A binder for this site on a lipocalin-like domain-containing protein from Actinomycetes faces a problem of mixed chemistry. The target's loops present a tryptophan, prolines and a cluster of arginines, flanked by glutamates on strands and small residues on a helix. The binder must cover the nonpolar surfaces without leaving buried polar groups unpaired.

Target sequence: MNPDELRKDLVGAWRLVSYRATAVEDGEVVEPFGPRPQGLITYTPGGHMSAQIMRPRRPLFRHGRLEQGLPEELTAAAGGYLAYAGTYEIPEDDLVLHHVELSLFPNWVGTTLARVAGRDGDRLTLSLPEPALIWGARRTGVLVWERAR

The starting design is a 93-residue minibinder that meets the site with two helices.

Starting sequence: GLEEEIELVKEYIEVLEQVKAFMEAYYYGNKAELKETEEKLKEVGGGGLAEYYKELIEELKEYIAYNKSEIKFVERKIAENEKLLKALEEALQ

Predicted structure:
Amino acid sequence: MNPDELRKDLVGAWRLVSYRATAVEDGEVVEPFGPRPQGLITYTPGGHMSAQIMRPRRPLFRHGRLEQGLPEELTAAAGGYLAYAGTYEIPEDDLVLHHVELSLFPNWVGTTLARVAGRDGDRLTLSLPEPALIWGARRTGVLVWERAR
Amino acid sequence: GLEEEIELVKEYIEVLEQVKAFMEAYYYGNKAELKETEEKLKEVGGGGLAEYYKELIEELKEYIAYNKSEIKFVERKIAENEKLLKALEEALQ
């Protein structure tokens, strides 16, 4: 899909169907955000994007205020969540660049995250262009999305 | 080389230990919620609210079992990498 086609196709909101990471060496699959993760990714016509993915059943904090979180509660809440927003561009066919301005993981602020876009029927796939170290192995990460209505 | 591989494996083990701790937070957090929900069910006894708690209890049990399987998976990966590290360190001699 060329950049103009892909941009028009991406605009809107998408709900996460699955996130799986497959080991390059032996095909072992893990789910970094557990079973049935929830997520929303949004692309605007004006060139902005926002992504959120959360693990199911993140434990509630014992106290009602965020700053009162116990270390294990904070670990689970933050480690089970992906959140970032910024701008996007499509410099070539099937390649989406996310220019991160805001991120829960501070190491992504001011960086660019590349995603390879694909379609499988009504579903959008966003995948890592290169394997990454995920749970003790080099794995290709693939997120499957469906259009939100 | 061997020295570079040894460093990579050590890094993997450190990451896996952190992943295990993260999974344990889910396991123990969900177990605590299960216990609390079971007590609420005893207090309510019956009716629509009781059925809601029964469904939540089954869902929590499913997630706790999944959390336990995640911990076991990571423990196996740690053991595999510790064995690999030992073999690499012996080969470096």
């Amino acid at each position: 899909m060329n950049p103009d086609e892909l941009r028009k196709d991406l605009v809107g909101a998408w709900r996460l169907v699955s996130y799986r990471a497959t080991a390059v060496e032996d095909g072992e699959v893990v789910e970094p955000f557990g079973p049935r993760p929830q997520g929303l990714i949004t692309y605007t016509p004006g060139g902005h994007m926002s992504a959120q993915i959360m693990r199911p059943r993140r434990p509630l904090f014992r106290h009602g205020r965020l700053e009162q979180g116990l270390p294990e509660e904070l670990t689970a809440a933050a480690g089970g969540y992906l959140a970032y927003a910024g701008t996007y561009e499509i410099p070539e066919d099937d390649l989406v660049l996310h220019h991160v301005e805001l991120s829960l993981f501070p190491n992504w602020v001011g960086t660019t995250l590349a995603r390879v876009a694909g379609r499988d029927g009504d579903r959008l796939t966003l995948s890592l262009p290169e394997p990454a170290l995920i749970w003790g192995a080099r794995r290709t990460g693939v997120l499957v999305w469906e259009r939100a209505r | 080389g061997l020295e570079e591989e040894i460093e990579l494996v050590k890094e993997y083990i450190e990451v896996l230990e952190q992943v295990k701790a993260f999974m344990e937070a889910y396991y123990y957090g969900n177990k605590a919620e299960l216990k609390e929900t079971e007590e609420k069910l005893k207090e309510v006894g019956g009716g629509g609210l009781a059925e809601y708690y029964k469904e939540l209890i089954e869902e929590l049990k499913e997630y706790i079992a999944y959390n336990k399987s995640e911990i076991k998976f990571v423990e196996r990966k740690i053991a595999e990498n510790e064995k690999l590290l030992k073999a690499l360190e012996e080969a470096l001699q």

None of these binders has been made or assayed, so all structures and effects on binding are predictions. Each trial is compared with the template, the best design up to that point.

## Trial 1: Leu60Asp/Phe73Tyr

Leu60Asp/Phe73Tyr is expected to leave affinity about the same. On binder helix 2, Leu60 only grazes target Arg57, whereas aspartate forms a salt bridge with it. Tyr73 keeps the phenylalanine's packing against target Glu28, Val30 and Trp135 and adds hydrogen bonds to Glu28 and Arg139. These polar gains may only repay the cost of displacing water, and the template stays as it is.

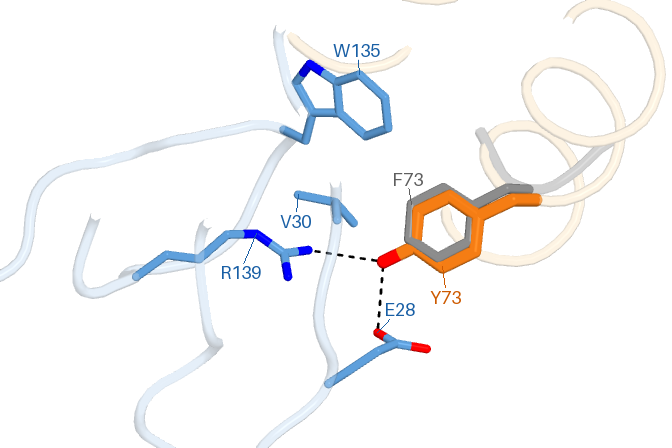
Phe73Tyr, with the old side chain in gray, the new one in orange, and target Glu28, Val30, Trp135 and Arg139 in blue. Throughout, dashed lines are the polar contacts of just the one model drawn; the description keeps to bonds found in a majority of the models.

## Trial 2: Tyr26Ile/Tyr63Glu

With Tyr26Ile/Tyr63Glu, predicted affinity hardly moves. On helix 1, Ile26 still meets target Arg55, Pro59 and Ala76, but loses the tyrosine's contact with Arg57 and Arg58 and its hydrogen bond to the Ala76 backbone. On helix 2, Glu63 retains target Arg57 while giving up Pro35, Pro56 and a hydrogen bond to Arg36, which also loses its salt bridge to binder Glu62. The contacts do not explain why so much loss is tolerated. Neither substitution is kept.

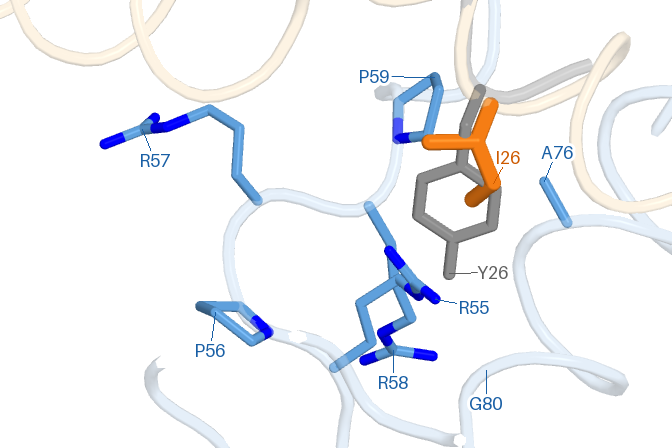
Tyr26Ile beside target Arg55 through Pro59, Ala76 and Gly80.

## Trial 3: Gly29Trp/Tyr63Trp

Gly29Trp/Tyr63Trp makes no clear difference to expected affinity. Gly29 on helix 1 scarcely reaches target Pro59, while tryptophan rests against the target's Pro59 and Leu60. Trp63 covers much the same patch as tyrosine, replacing the hydrogen bond to target Arg36 with packing. Binder Asn30 gains a hydrogen bond to target Arg57, and binder Ala25 leaves target Glu72. The gains and losses may cancel, and the pair is set aside.

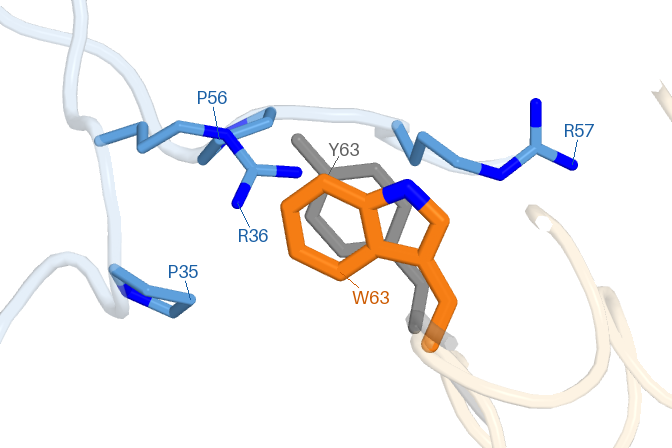
Tyr63Trp with target Pro35, Arg36, Pro56 and Arg57.

## Trial 4: Leu56Ala

Leu56Ala is predicted to be neutral for affinity. Shortening this helix 2 side chain removes a glancing contact with target Arg57, against which binder Leu60 now settles. Leu56 appears to contribute little, and the template is unchanged.

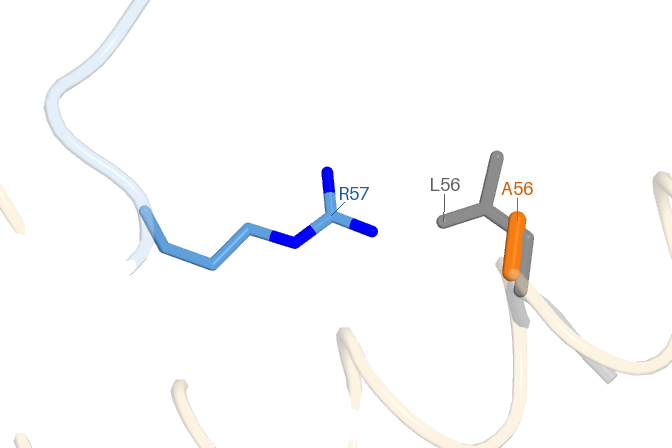
Leu56Ala near target Arg57.

## Trial 5: Met23Ile

Met23Ile is expected to enhance affinity. Both side chains lie against target Trp135 from helix 1, but with isoleucine present, Val74 on binder helix 2 also reaches that ring. Binder Phe22 meanwhile loses contact with target Ala76. Isoleucine is branched and less flexible than methionine, so it may shape a firmer pocket for the tryptophan. Ile23 enters the template.

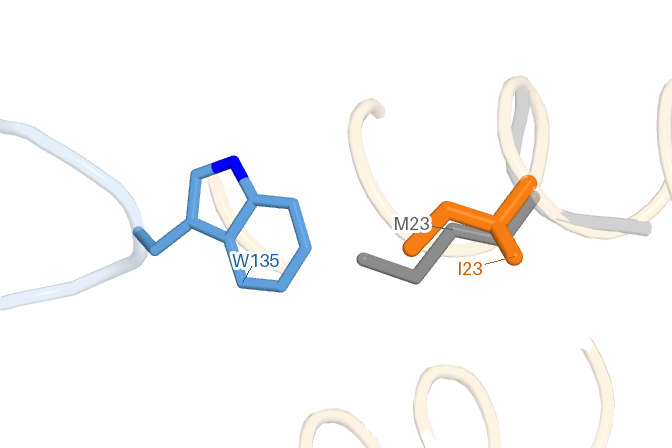
Met23Ile against target Trp135.

## Trial 6: Val19Phe

Val19Phe is expected to reduce affinity. This helix 1 position touches target Trp135 with either residue. With phenylalanine, however, binder Leu16 loses target Trp135 and Gly136, and binder Tyr12 loses target Leu133. The larger ring probably props this end of the helix away from the target, a cost that new contacts from binder Phe22 and Asn30 do not offset. Val19 stays.

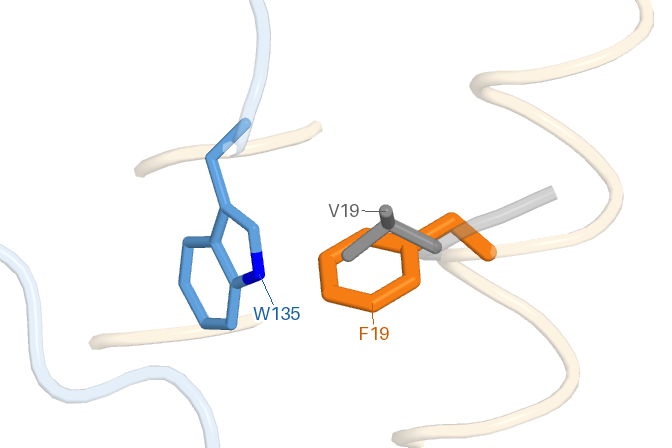
Val19Phe against target Trp135.

## Trial 7: Phe22Arg/Leu60Pro

For Phe22Arg/Leu60Pro, the expectation is a sharp reduction in affinity. In the template, Phe22 rests on target Arg55 and Gly79, and binder Leu60 skims target Arg57. The variant cannot be placed reliably on the target, so its contacts are unknown. Arginine could be repelled by target Arg55, and proline could disrupt helix 2, but their effects cannot be separated. Both are discarded.

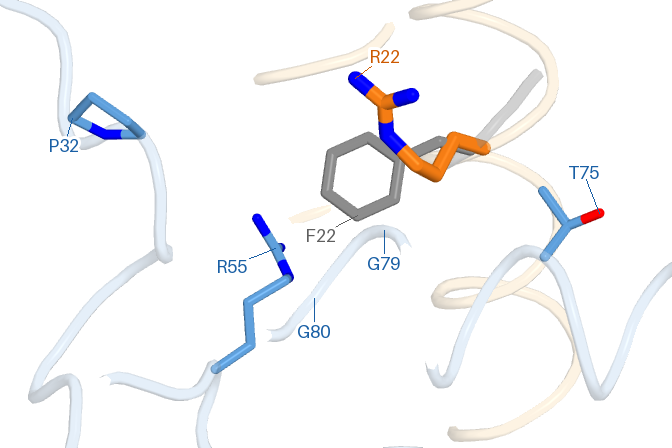
Phe22Arg with target Pro32, Arg55, Thr75, Gly79 and Gly80.

## Trial 8: Tyr12Ala/Phe22Val

Tyr12Ala/Phe22Val brings an expected enhancement in affinity. Both substitutions shrink side chains on helix 1. Ala12 touches target Gly136 where tyrosine touched Leu133, and Val22 keeps target Gly79 but releases Arg55. Binder Val15, Ala25 and Tyr26 gain contact with target Leu133, Ala76 and Gly80, respectively. Less bulk may let the helix sit closer, although neither substitution can be credited alone. Both join the template.

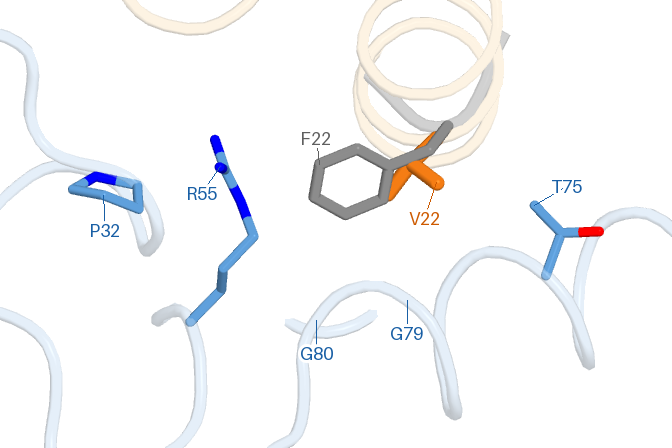
Phe22Val with target Pro32, Arg55, Thr75, Gly79 and Gly80.

## Trial 9: Ile23Leu

After Ile23Leu, affinity is expected to remain similar. Leucine only brushes target Arg55 and Trp135, where isoleucine sits against the tryptophan, and binder Lys77 stops packing against target Glu28. Close contact between position 23 and the ring is therefore unlikely to be the whole reason for isoleucine's advantage over methionine. The template retains Ile23.

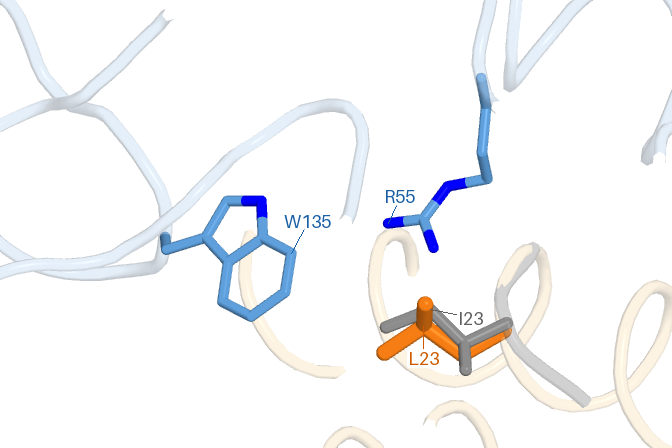
Ile23Leu beside target Arg55 and Trp135.

## Trial 10: Leu49Glu/Leu56Glu

Leu49Glu/Leu56Glu leaves predicted affinity essentially level. On helix 2, position 49 has no lasting contact with the target as either residue. Glu56 turns a marginal contact with target Arg57 into a salt bridge, while binder Glu59 stops packing against that arginine. Since the arginine already has acidic partners, another may add little. The pair is not carried forward.

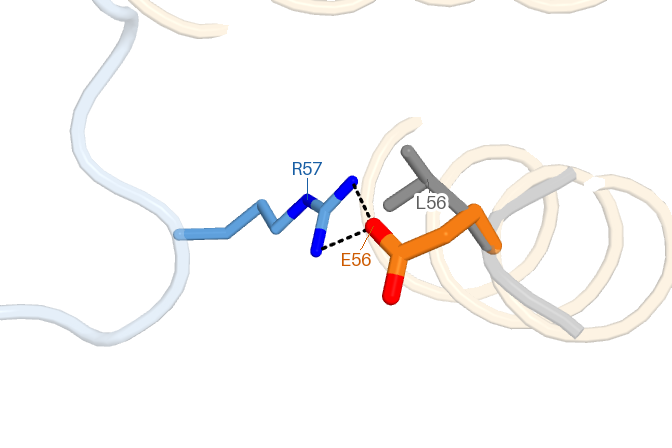
Leu56Glu near target Arg57.

## Trial 11: Glu62Gln/Tyr66Met

Together, Glu62Gln/Tyr66Met are expected to reduce affinity. On helix 2, neutral Gln62 replaces a salt bridge to target Arg36 with a faint contact. Met66 still reaches target Pro35 but lacks the tyrosine's hydrogen bond to Glu31 and its packing against Gly34. Binder Tyr63 also loses target Pro35. The Glu62 bridge disappears without net penalty in trial 2, which casts suspicion on position 66, though this pair cannot settle the matter. The template stands.

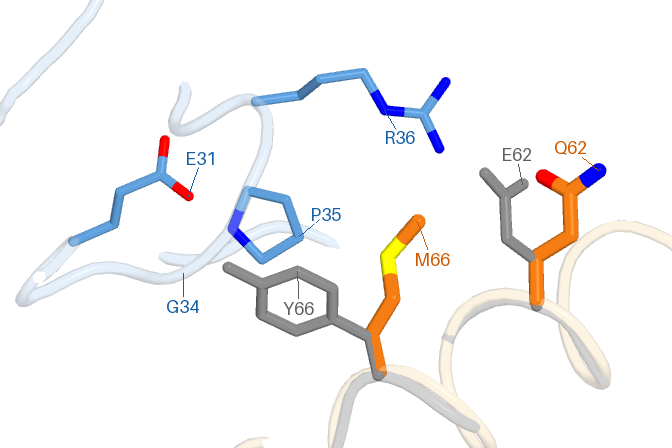
Glu62Gln/Tyr66Met with target Glu31, Gly34, Pro35 and Arg36.

## Trial 12: Glu59Lys

With Glu59Lys, a reduction in affinity is expected. Glu59 on helix 2 lies along target Arg57 and forms a salt bridge with it, whereas lysine finds no stable partner. Binder Lys77 also loses its packing against target Glu28, but trial 9 tolerates that. The likelier cause is the charge reversal, which removes an attraction and puts a cation near an arginine-rich loop. Glu59 is retained.

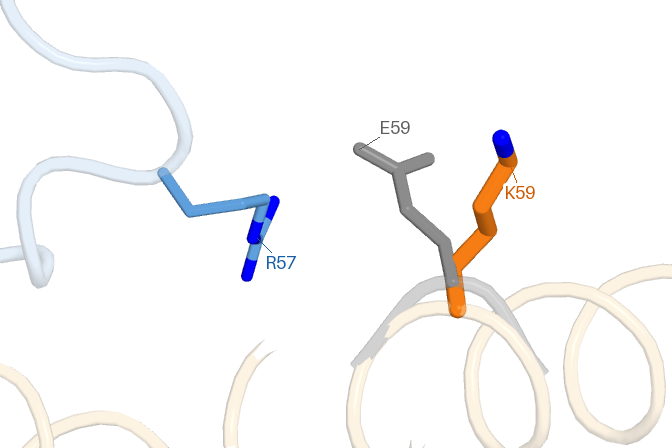
Glu59Lys near target Arg57.

## Trial 13: Glu33Thr

Glu33Thr is expected to have little effect on affinity. Threonine on helix 1 gives up the glutamate's salt bridge to target Arg57 and hardly reaches it, and binder Lys77 again loses its packing against target Glu28. This bridge seems dispensable, perhaps because binder Glu59 still pairs with the arginine. The template keeps Glu33.

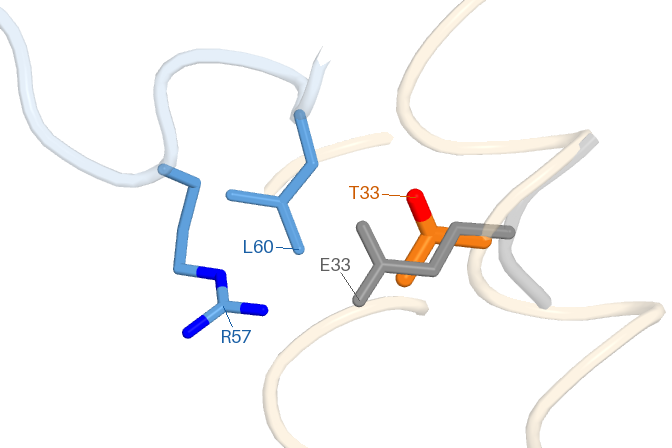
Glu33Thr with the target's Arg57 and Leu60.

## Trial 14: Leu56Glu

Leu56Glu alone is predicted to preserve affinity without enhancing it. A slight contact with target Arg57 again becomes a salt bridge, this time with nothing lost elsewhere. That supports the inference that this arginine gains little from another carboxylate. The substitution is not adopted.

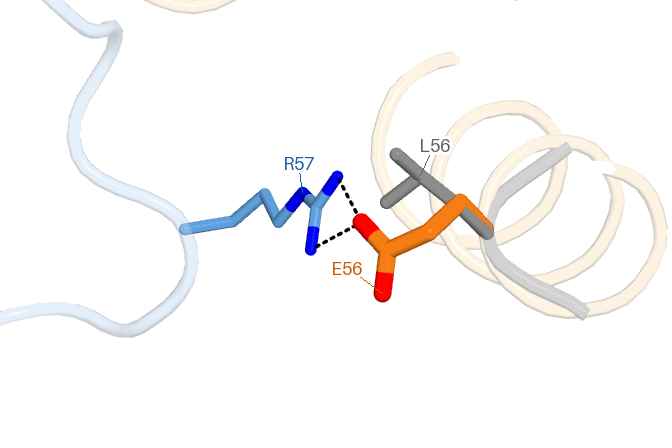
Leu56Glu beside target Arg57.

## Trial 15: Val15Asp

Val15Asp is expected to enhance affinity. Aspartate on helix 1 keeps the valine's packing against target Leu133 and adds hydrogen bonds to the backbone of Trp135 and Gly136. Elsewhere, binder Ala25 gains target Thr75, while binder Glu11 and Lys77 lose packing against target Leu133 and Glu28, respectively. A short carboxylate side chain is well suited to accepting hydrogen bonds from a loop's backbone amides, which plausibly accounts for the gain. Asp15 becomes part of the template.

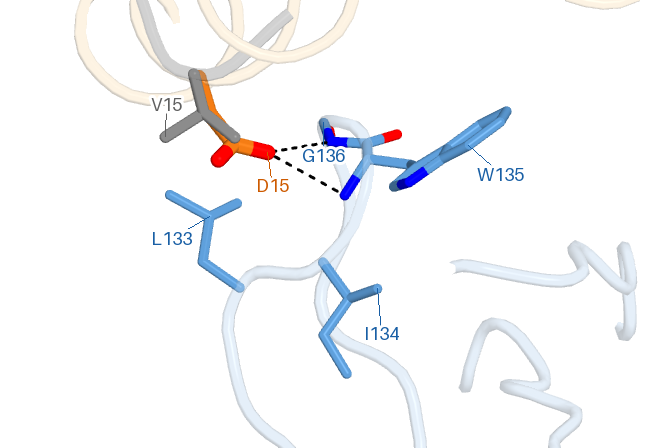
Val15Asp with target Leu133, Ile134, Trp135 and Gly136.

## Trial 16: Asp15Ala/Phe73Tyr

Asp15Ala/Phe73Tyr is expected to reduce affinity greatly. Ala15 cannot make the aspartate's hydrogen bonds to the target backbone and only grazes target Leu133. Tyr73 preserves the ring's packing and adds a hydrogen bond to target Glu28. Given trials 1 and 15, losing aspartate is the more plausible cause, although neither substitution is tested alone here. Both are dropped.

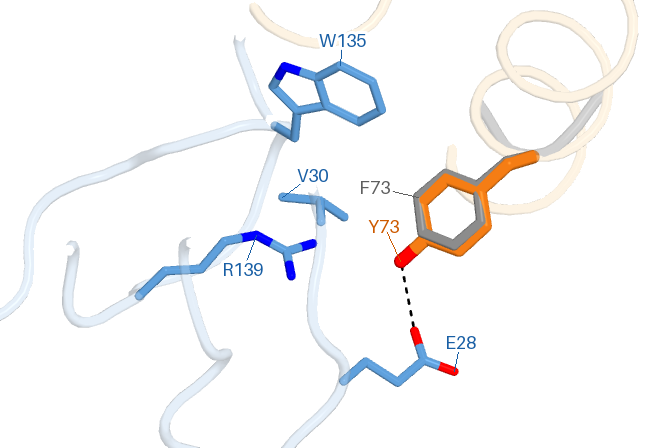
Phe73Tyr with target Glu28, Val30, Trp135 and Arg139.

## Trial 17: Val19Thr/Tyr26Ile

Val19Thr/Tyr26Ile yields about the same predicted affinity as the template. Thr19 resembles valine in shape and stays against target Trp135, consistent with size mattering here. Ile26 keeps target Pro59 and Ala76 but loses Arg55, Arg57, Arg58, Gly80 and the backbone hydrogen bond. Binder Glu59 also stops packing against target Arg57. Again the contacts do not explain the tolerance, and neither substitution is taken up.

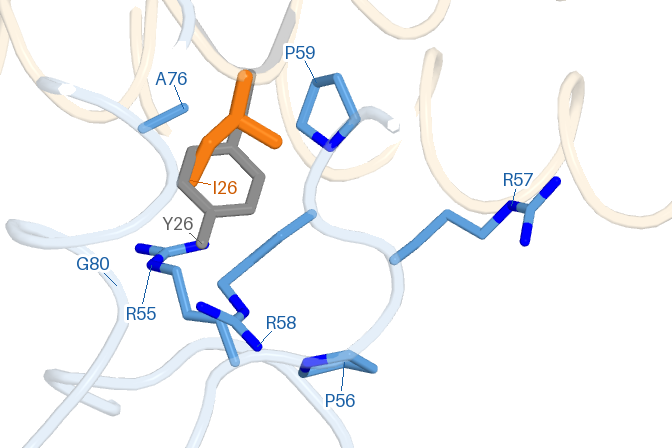
Tyr26Ile among target Arg55 through Pro59, Ala76 and Gly80.

## Trial 18: Glu33Asp/Phe73Tyr

From Glu33Asp/Phe73Tyr, no appreciable change in affinity is expected. The shorter Asp33 still touches target Leu60 and trades the Arg57 salt bridge for a hydrogen bond to that leucine's backbone. Tyr73 adds hydrogen bonds to target Glu28 and Arg139, while binder Tyr26 loses target Arg57. These exchanges appear to balance, and the template is unaltered.

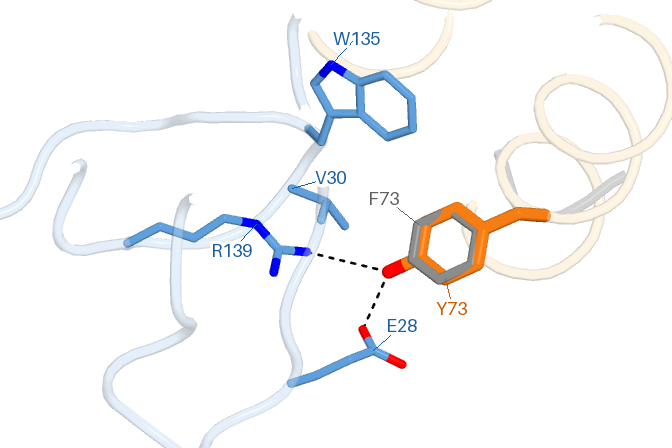
Phe73Tyr beside target Glu28, Val30, Trp135 and Arg139.

## The resulting design

The best design overall carries Tyr12Ala/Val15Asp/Phe22Val/Met23Ile, all on helix 1, and is expected to have far higher affinity than the starting design.

Final sequence: GLEEEIELVKEAIEDLEQVKAVIEAYYYGNKAELKETEEKLKEVGGGGLAEYYKELIEELKEYIAYNKSEIKFVERKIAENEKLLKALEEALQ

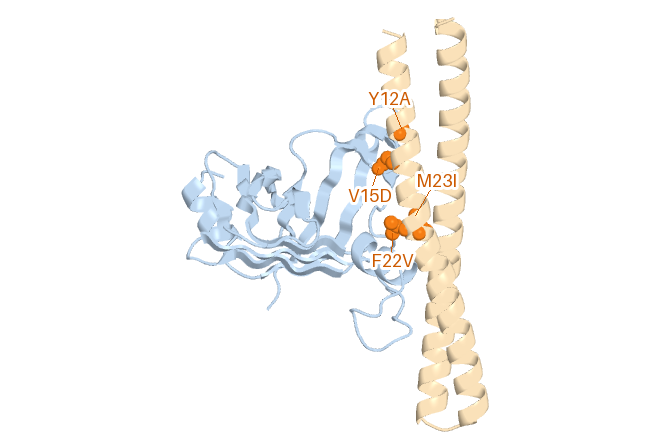
The whole final complex, with the target in pale blue, the binder in pale orange and the side chains that differ from the start as orange spheres.

## What this target wants

The predictions favor a compact nonpolar pocket around target Trp135, built from binder Leu16, Val19, Ile23, Phe73 and Val74, with binder Asp15 hydrogen bonding to that loop's backbone. Binder position 19 suits a side chain of valine's size, and position 23 suits isoleucine or leucine. Smaller residues at binder positions 12 and 22 are favored as a pair.

Along helix 2, the predictions favor an acid at position 59 facing target Arg57, and keeping the combination of Glu62 and Tyr66 opposite target Arg36 and Glu31. Binder Tyr26 and Tyr63 make broad contacts yet tolerate the replacements tried. Further acids around target Arg57 bring no predicted benefit, nor does any variant with a hydroxyl at binder position 73.

The changes to avoid in the binder are a bulky ring at 19, a positive charge at 59 and, judging from paired substitutions, loss of Asp15 or the combination of arginine at 22 with proline at 60.